# An antibody Fv at the surface of a thioredoxin

Target, a thioredoxin from Planctomycetaceae: MSTSTQSAVLTLEDATFDVQVRQSKQPVLVDVWATWCPPCRILGPTIDALAEDFAGRAVIGKLDADQAPQTVSALGVSALPTVLIFQDGEVVKRLVGVHSKEAYTAVLDQLLD

Starting Fv, with heavy (HC) and light (LC) variable domains: VH: EVKLHQSGAELVNPGASVKISCKAPGYLLLYSATEWVKQRPGHGLEWIGEIFPGNGKTNYNEKFKDKATFTADTSSNTAYMQLSSLTSDDSAVYYCAKLVHQYWGQGTTVTVSS VL: DIELTQSPSSMYASLGERVTITCKASQDISDFLNWFQQKPGKSPKTLIYHTDNLQDGVPSRFSGSGSGQDYSLIISSLEFEDMGIYYCLQDKNFPKTFGGGTKLELK

The two are predicted to dock like this:
């Protein structure tokens, strides 16, 4: 069995977004980012840690704004990074910029309550 | 206090074009959209659209797609809106904003002479 | 396009009075509703973002509430400096759309 060199973070794309996020039975945290966005890379370790902490309880994914332009536009994202948290197919929280791991954890914990 | 600085007022002839600038202090311009808003007396506020300077992506309100053109110059931290084929209906105050950061420009008054 | 209907379009209120301004969306906007104040001759100023988050530097007498299609801005005790025009804005979907505004005047 191989251990991925990647974290448990799901890579989201335009083609699969509806199935992986909108139809998910678990809460989904989506990190909207781009390769040219240095603050987005600062958030990376936090996203990796959340994927570990919430494995099996929430889906943690990343959406590249350059590779998924249709989804990013449909979500109305006007800043990077932006974290969107979904429950039952709907966005319930939008966090613009870099926040602490505790801020994201608090939202996910409340939804799993 | 003003967080974005816009170019000065414009008095122009019908049919002309104007280009309004919006300078952000510092680094924020690249990672958030610059949004443009029109205000005429008695008409409230209308969102014209936005440009994301980092990749040049634009989102236009359909009402303004043939009127406004957005560009950005990342080296000068400045976004631009060009208004073309001006008529009296285009006389307004135009704001730039970074709404996600709660920043607004001071406004640019455009007056189209008759 | 999502239409926002503000009520009332104008109102008079006394100093110290509790003021409530409403914004109704034509469809569910999932709390993506923001409030702005504009004083005569000035740029709009953000008061509340994402329904109920008070912007830094805004007095605590301002608050927001709502969900789904129905949202409110509340001024708990009106001050002289609160006169002006108030706008709501939805940023759930493009195009972003503003309400028609509410002019608040001293009685």
């Amino acid at each position: 069995m191989s251990t991925s060199t990647q974290s448990a973070v799901l890579t989201l794309e335009d083609a699969t977004f509806d199935v992986q996020v909108r139809q998910s039975k678990q809460p989904v945290l989506v990190d909207v980012w781009a390769t040219w966005c240095p603050p987005c890379r600062i958030l990376g370790p936090t996203i990796d840690a959340l994927a570990e902490d919430f494995a099996g309880r929430a889906v943690i994914g990343k959406l590249d704004a350059d590779q998924a332009p249709q989804t990013v536009s449909a979500l109305g994202v006007s800043a990077l990074p932006t974290v969107l948290i979904f429950q039952d197919g709907e966005v319930v929280k939008r966090l613009v910029g870099v926040h602490s791991k505790e801020a994201y954890t608090a939202v996910l914990d409340q939804l799993l309550d | 206090e003003v967080k974005l600085h816009q170019s000065g007022a414009e008095l122009v002839n019908p049919g002309a074009s104007v280009k309004i600038s919006c300078k952000a202090p510092g680094y924020l311009l690249l990672y958030s959209a610059t949004e443009w808003v029109k205000q005429r007396p008695g008409h409230g506020l209308e969102w014209i659209g936005e440009i994301f300077p980092g990749n040049g992506k634009t989102n236009y309100n359909e009402k303004f797609k043939d009127k406004a053109t957005f560009t950005a110059d990342t080296s000068s931290n400045t976004a631009y809106m060009q208004l073309s084929s001006l008529t009296s209906d285009d006389s307004a105050v135009y704001y730039c904003a970074k709404l996600v950061h709660q920043y607004w420009g001071q406004g640019t008054t455009v007056t189209v002479s008759s | 396009d999502i239409e926002l209907t503000q009520s009332p379009s104008s109102m008079y209120a006394s100093l110290g009075e509790r003021v409530t301004i409403t914004c109704k969306a034509s469809q569910d906007i999932s709390d993506f509703l923001n409030w702005f104040q504009q004083k005569p001759g000035k740029s709009p100023k953000t008061l509340i973002y994402h329904t109920d988050n008070l912007q830094d530097g805004v007095p605590s007498r301002f608050s927001g509430s709502g969900s789904g299609q129905d949202y409110s801005l509340i001024i708990s005790s009106l001050e002289f400096e609160d006169m002006g025009i108030y706008y709501c804005l939805q940023d759930k979907n493009f195009p972003k759309t503003f309400g028609g505004g509410t002019k608040l005047e001293l009685k």

The site ran from the target's Trp36, Cys37, Pro38 and Pro39, past Asp66, Pro69 and Ser73, through the Gly76–Leu80 loop to the strand residues Val91, Arg94 and Val96. Numbering is sequential along each chain, and only binder residues carry HC or LC.

At the start, HC Tyr31 lay against Trp36–Pro39 and made a backbone hydrogen bond with Leu80. HC Ala33, HC Glu50 and LC Lys96 hydrogen-bonded to Ser78, while LC Phe32 and LC Asp91 met Arg94.

All structures were predicted, and every binding outcome was computed from them rather than measured. Each design was compared with the baseline, the best design up to that point.

## Design 1: HC N55Y and LC F32T

HC N55Y with LC F32T weakened predicted affinity, and the pair was dropped. HC Asn55 had touched Trp36 and hydrogen-bonded to Asp66, while LC Phe32 had rested on Val91 and Arg94. No reliable pose emerged, and the loss could not be assigned to either edit.

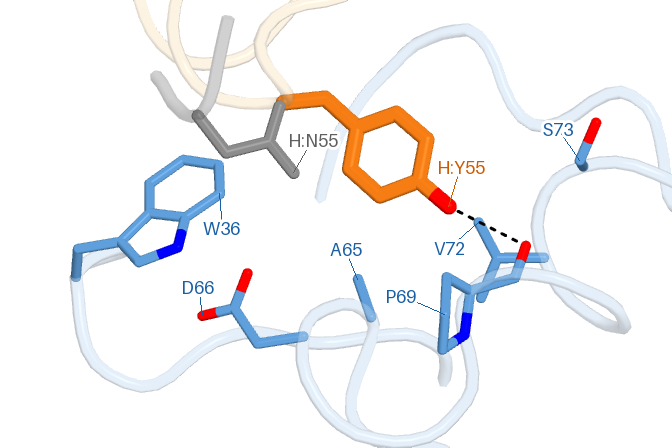
HC N55Y near Trp36, Asp66 and Pro69, with the old side chain gray, the new one orange and target residues blue. These views use one predicted model apiece and draw its polar contacts as dashes; the text goes by what most predictions agree on, which may be fewer bonds.

## Design 2: HC V100A

HC V100A kept predicted affinity about the same. Valine had contacted Ala79 and Val96; alanine met Ser78 and Val96. The branched side chain seemed dispensable, but with no gain the baseline kept it.

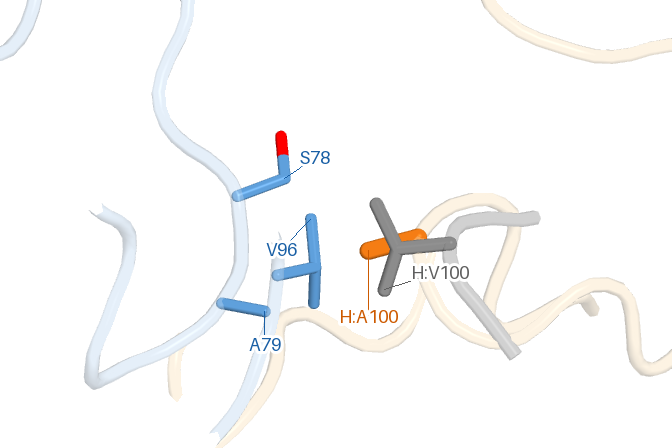
HC V100A beside Ser78, Ala79 and Val96.

## Design 3: HC Y27R and HC G54R

The combination of HC Y27R and HC G54R fell far below the baseline in predicted binding. HC Tyr27 had made no steady target contact, and HC Gly54 had only grazed Trp36. The variant's pose was uncertain. Either arginine might have disturbed its loop, and neither was kept.

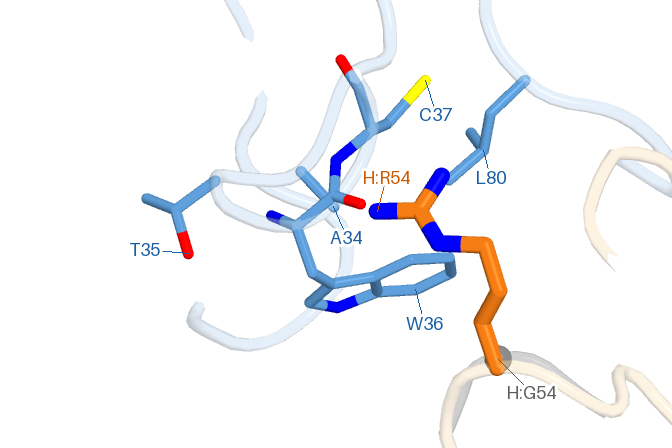
HC G54R near Thr35, Trp36 and Cys37, with the variant laid onto the earlier pose.

## Design 4: HC L30I

With HC L30I included, the binder was expected to underperform the baseline. Leucine had only brushed Trp36, and the isoleucine variant could not be placed reliably. So light a contact did not explain the loss.

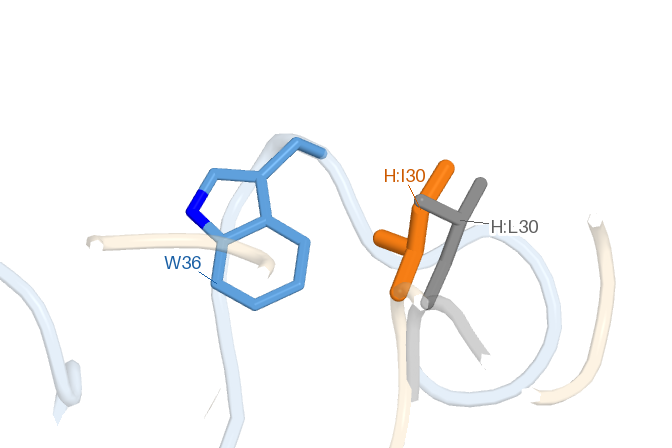
HC L30I beside Trp36.

## Design 5: HC L30V

Against the baseline, HC L30V likely lost on predicted binding, also without a dependable pose. Valine and isoleucine both branch at the β-carbon, which may have suited this loop less well than the leucine near Trp36. Leucine stayed.

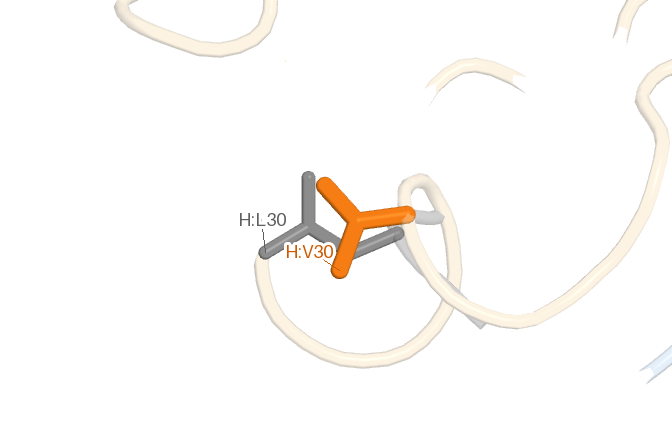
HC L30V, with no target residue close enough to be drawn.

## Design 6: HC F52Y and LC F94Y

HC F52Y with LC F94Y greatly weakened predicted affinity and was discarded. HC Phe52 had covered Ser78, Ala79 and Leu80, and LC Phe94 had lain on Gly76. Each edit added a hydroxyl that would need room and a partner if buried, but no trustworthy pose showed whether either lacked them.

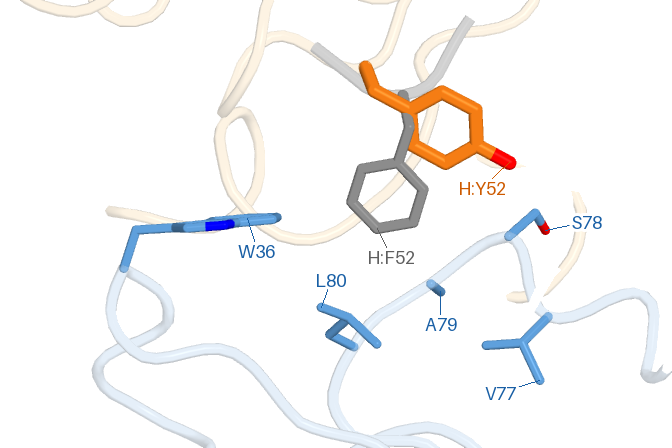
HC F52Y near Trp36 and the Val77–Leu80 segment.

## Design 7: LC F94L

LC F94L lowered predicted affinity, so phenylalanine remained. The leucine variant had no settled pose. Glycine leaves its backbone exposed, and a flat ring may have covered Gly76 better than a branched side chain could.

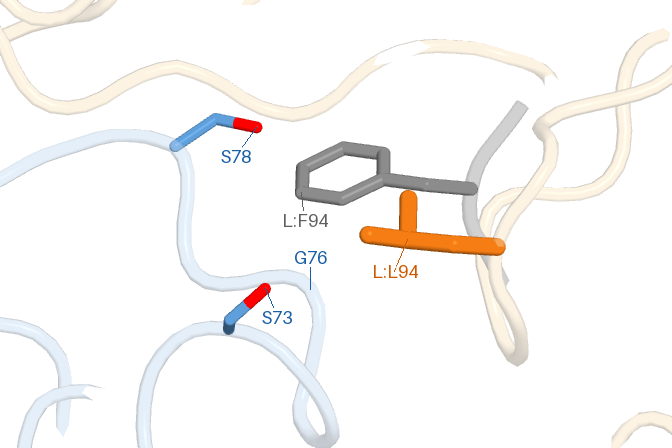
LC F94L near Ser73, Gly76 and Ser78.

## Design 8: HC A33L

HC A33L ranked far below the baseline in predicted binding and was rejected. Alanine had sat against Ser78, with a hydrogen bond joining their backbones. Leucine gave no reliable pose, plausibly because its bulk prevented so close an approach.

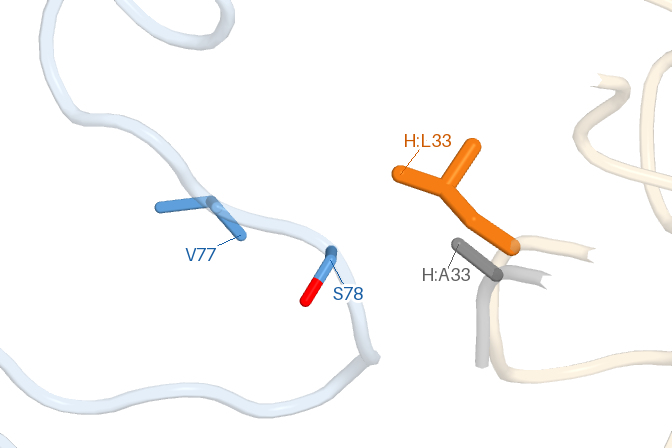
HC A33L beside Val77 and Ser78.

## Design 9: LC K96R

With LC K96R included, the binder was expected to outbind the baseline. Lysine had hydrogen-bonded to Ser78; arginine preserved that bond and also reached the backbone of Gly76. Its broad guanidinium group can donate to several acceptors, which apparently outweighed the like charge of nearby Arg94. The edit was carried forward.

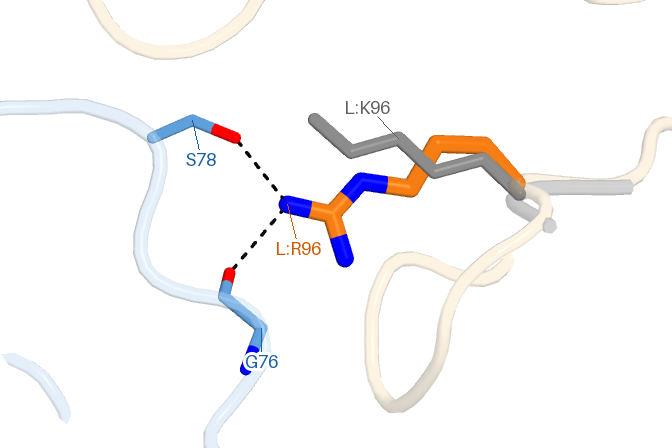
LC K96R beside Gly76 and Ser78.

## Design 10: LC D91N

Against the baseline, LC D91N likely won on predicted binding, and it was adopted. Aspartate had formed a salt bridge and a backbone hydrogen bond with Arg94; asparagine retained only the latter. The contacts did not explain the gain, although a neutral amide may have been easier to strip of water than a carboxylate.

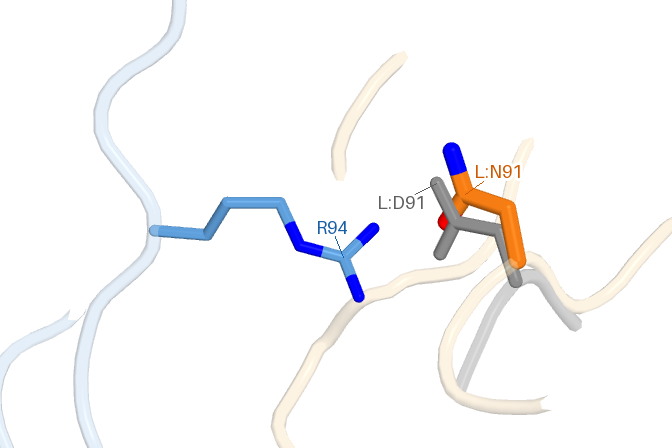
LC D91N beside Arg94.

## Design 11: LC F94Y

LC F94Y, now on its own, greatly weakened predicted affinity and was dropped. Phenylalanine had by then rested on Ser73 and Gly76, whereas tyrosine left the pose unresolved. Taken with leucine, this suggested a need for a flat ring with no polar tip. The edit could have accounted for Design 6, leaving the effect of HC F52Y unknown.

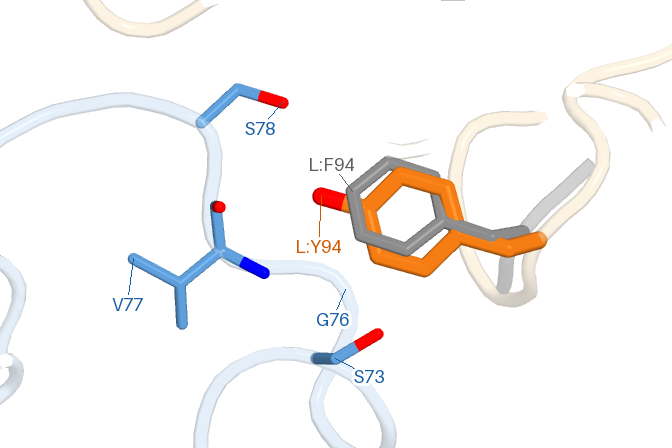
LC F94Y near Ser73 and Gly76–Ser78, with the variant laid onto the earlier pose.

## Design 12: HC A33W

HC A33W sharply lowered predicted affinity, and alanine stayed. No credible pose replaced the snug backbone pairing with Ser78. Like leucine, tryptophan was probably too large for the space.

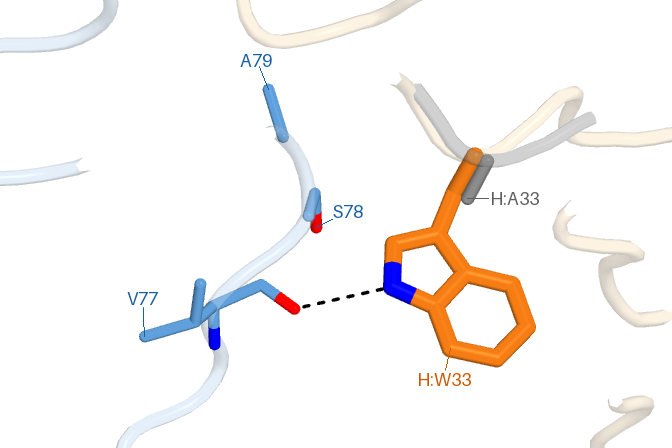
HC A33W beside Val77, Ser78 and Ala79.

## Design 13: HC N55Y

HC N55Y alone fell far short of the baseline in predicted binding and was not kept. Tyrosine gave up asparagine's contacts with Trp36 and Asp66, instead touching Ala65 and Val72 and hydrogen-bonding to the Pro69 backbone.

Elsewhere, HC Asn59 lost its hydrogen bond to Ser73, LC Ser30 lost its bond to the Val91 backbone, and HC Val100 moved from Ala79 to Val96. The larger ring seemed to have found new partners at the cost of shifting the wider interface.

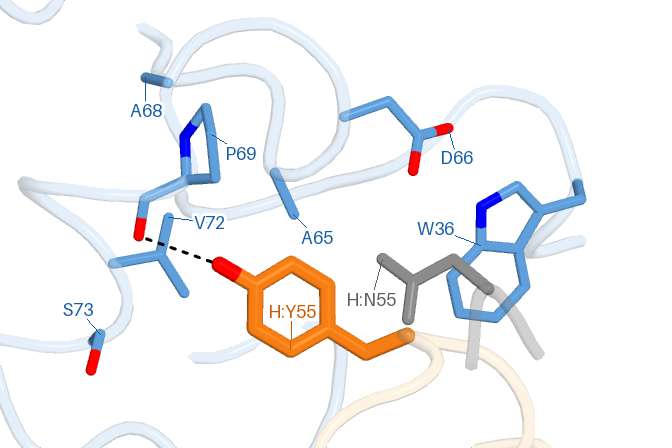
HC N55Y among Trp36, Ala65, Asp66, Pro69 and Val72.

## Design 14: HC E50R

With HC E50R included, the binder was expected to trail the baseline by a wide margin. Glutamate had hydrogen-bonded to Ser78, and the arginine variant could not be positioned with confidence. Replacing an acceptor with a long, positive donor probably upset the polar network that LC Arg96 shared. Glutamate was retained.

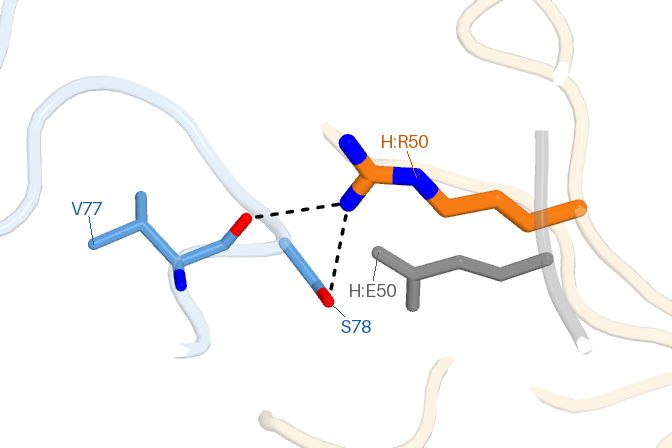
HC E50R beside Val77 and Ser78.

## Design 15: LC R96K

Against the baseline, LC R96K likely lost heavily on predicted binding and gave no dependable pose. Arginine had lain against Gly76 and hydrogen-bonded to its backbone and to Ser78. The reversal supported the value of that reach, and arginine stayed. Lysine had been workable alongside LC Asp91, so the two positions may have been coupled.

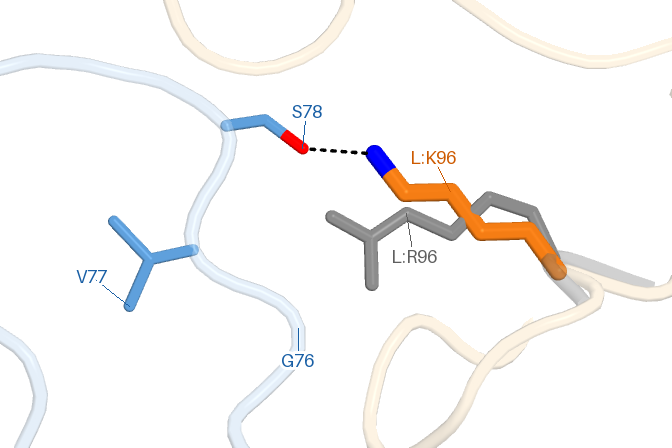
LC R96K beside Gly76, Val77 and Ser78.

## Design 16: HC K57H

HC K57H improved predicted affinity and joined the baseline. Lysine had only skimmed Pro69 and Ser73; histidine settled against Pro69 and hydrogen-bonded to Ser73. A compact ring with polar nitrogens appeared to suit this mixed helical surface better than a flexible chain.

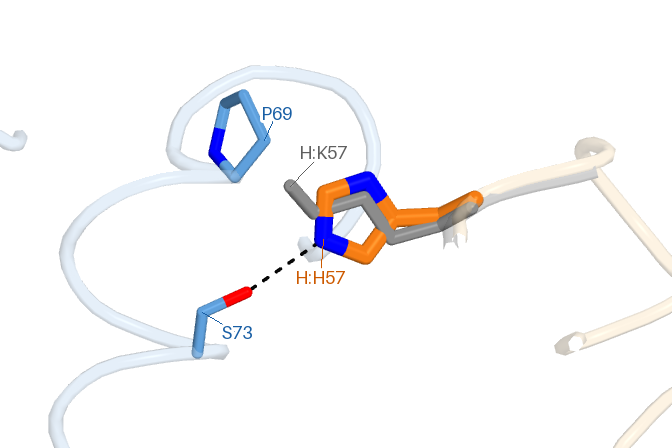
HC K57H beside Pro69 and Ser73.

## Design 17: HC S32K and HC F52M

HC S32K with HC F52M greatly raised predicted affinity, and both were carried forward. HC Ser32 had rested on Ala79, whereas lysine only grazed Ser78 and Ala79. Methionine kept phenylalanine's contacts with Trp36 and Ser78 but relinquished Ala79 and Leu80.

Meanwhile, HC Leu30 closed onto Trp36 and HC Tyr31 onto Leu80. The pair may have let the first HC loop seat more closely, though neither edit could be credited separately.

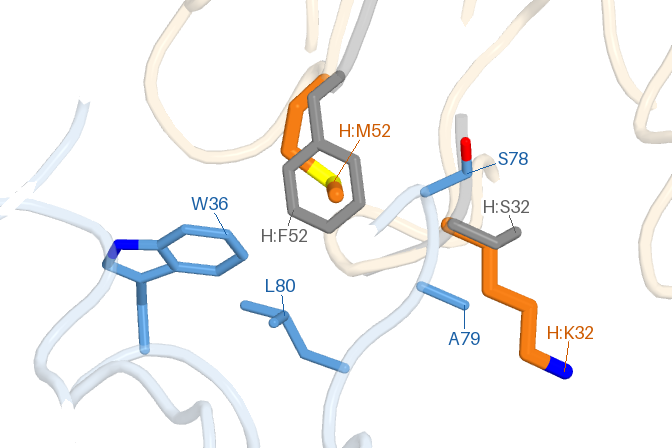
HC F52M and HC S32K near Trp36, Ser78, Ala79 and Leu80.

## Design 18: HC K32H

HC K32H roughly matched the baseline in predicted binding. Histidine made a firmer contact with Ala79 than lysine had, without evident benefit. Lysine therefore seemed not to be specifically required, but it remained.

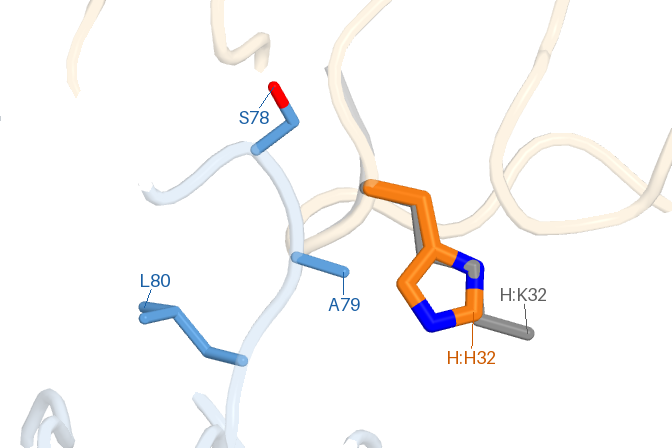
HC K32H near Ser78, Ala79 and Leu80.

## The resulting Fv

The best design overall was Design 17, which combined HC S32K, F52M and K57H with LC D91N and K96R. Its predicted binding was far better than the start's, and its interface was modelled with confidence.

Final sequence: VH: EVKLHQSGAELVNPGASVKISCKAPGYLLLYKATEWVKQRPGHGLEWIGEIMPGNGHTNYNEKFKDKATFTADTSSNTAYMQLSSLTSDDSAVYYCAKLVHQYWGQGTTVTVSS VL: DIELTQSPSSMYASLGERVTITCKASQDISDFLNWFQQKPGKSPKTLIYHTDNLQDGVPSRFSGSGSGQDYSLIISSLEFEDMGIYYCLQNKNFPRTFGGGTKLELK

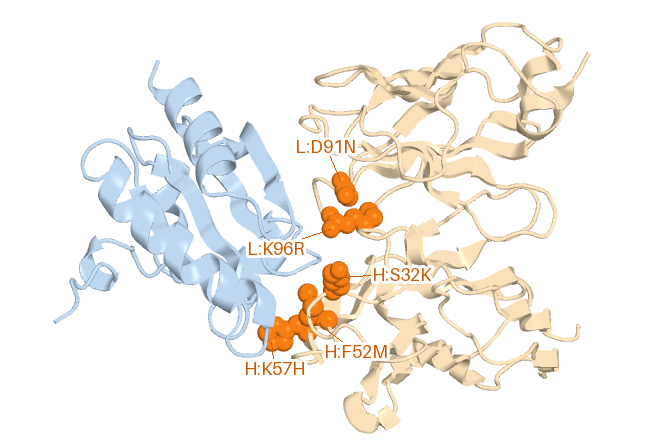
The final complex, with the target pale blue, the binder pale orange and the side chains that differ from the start as orange spheres.

## What the target asked of a binder

The predictions favored a close fit to the Gly76–Leu80 loop. Around Ser78, that meant a small alanine at HC 33 for backbone pairing, glutamate at HC 50, and arginine at LC 96 reaching on to Gly76. LC 94 did best with phenylalanine over Ser73 and Gly76.

Around Trp36, the favored arrangement was HC Leu30, HC Asn55 bonded to Asp66, and HC Met52, which was tested only with an accompanying edit at HC 32. HC Tyr31, never varied, covered Cys37–Pro39 and Leu80. Histidine at HC 57 suited Pro69, although its bond to Ser73 was absent from the final model, where HC Asn59 bonded to that serine. At Arg94, beside LC Phe32, neutral LC Asn91 was preferred to a salt bridge once LC Arg96 was present.

HC 100 tolerated valine or alanine, and HC 32 lysine or histidine. The predictions argued against bulk at HC 33, tyrosine at HC 55, β-branching at HC 30, charge reversal at HC 50, paired arginines at HC 27 and 54, leucine or tyrosine at LC 94, and a return to lysine at LC 96.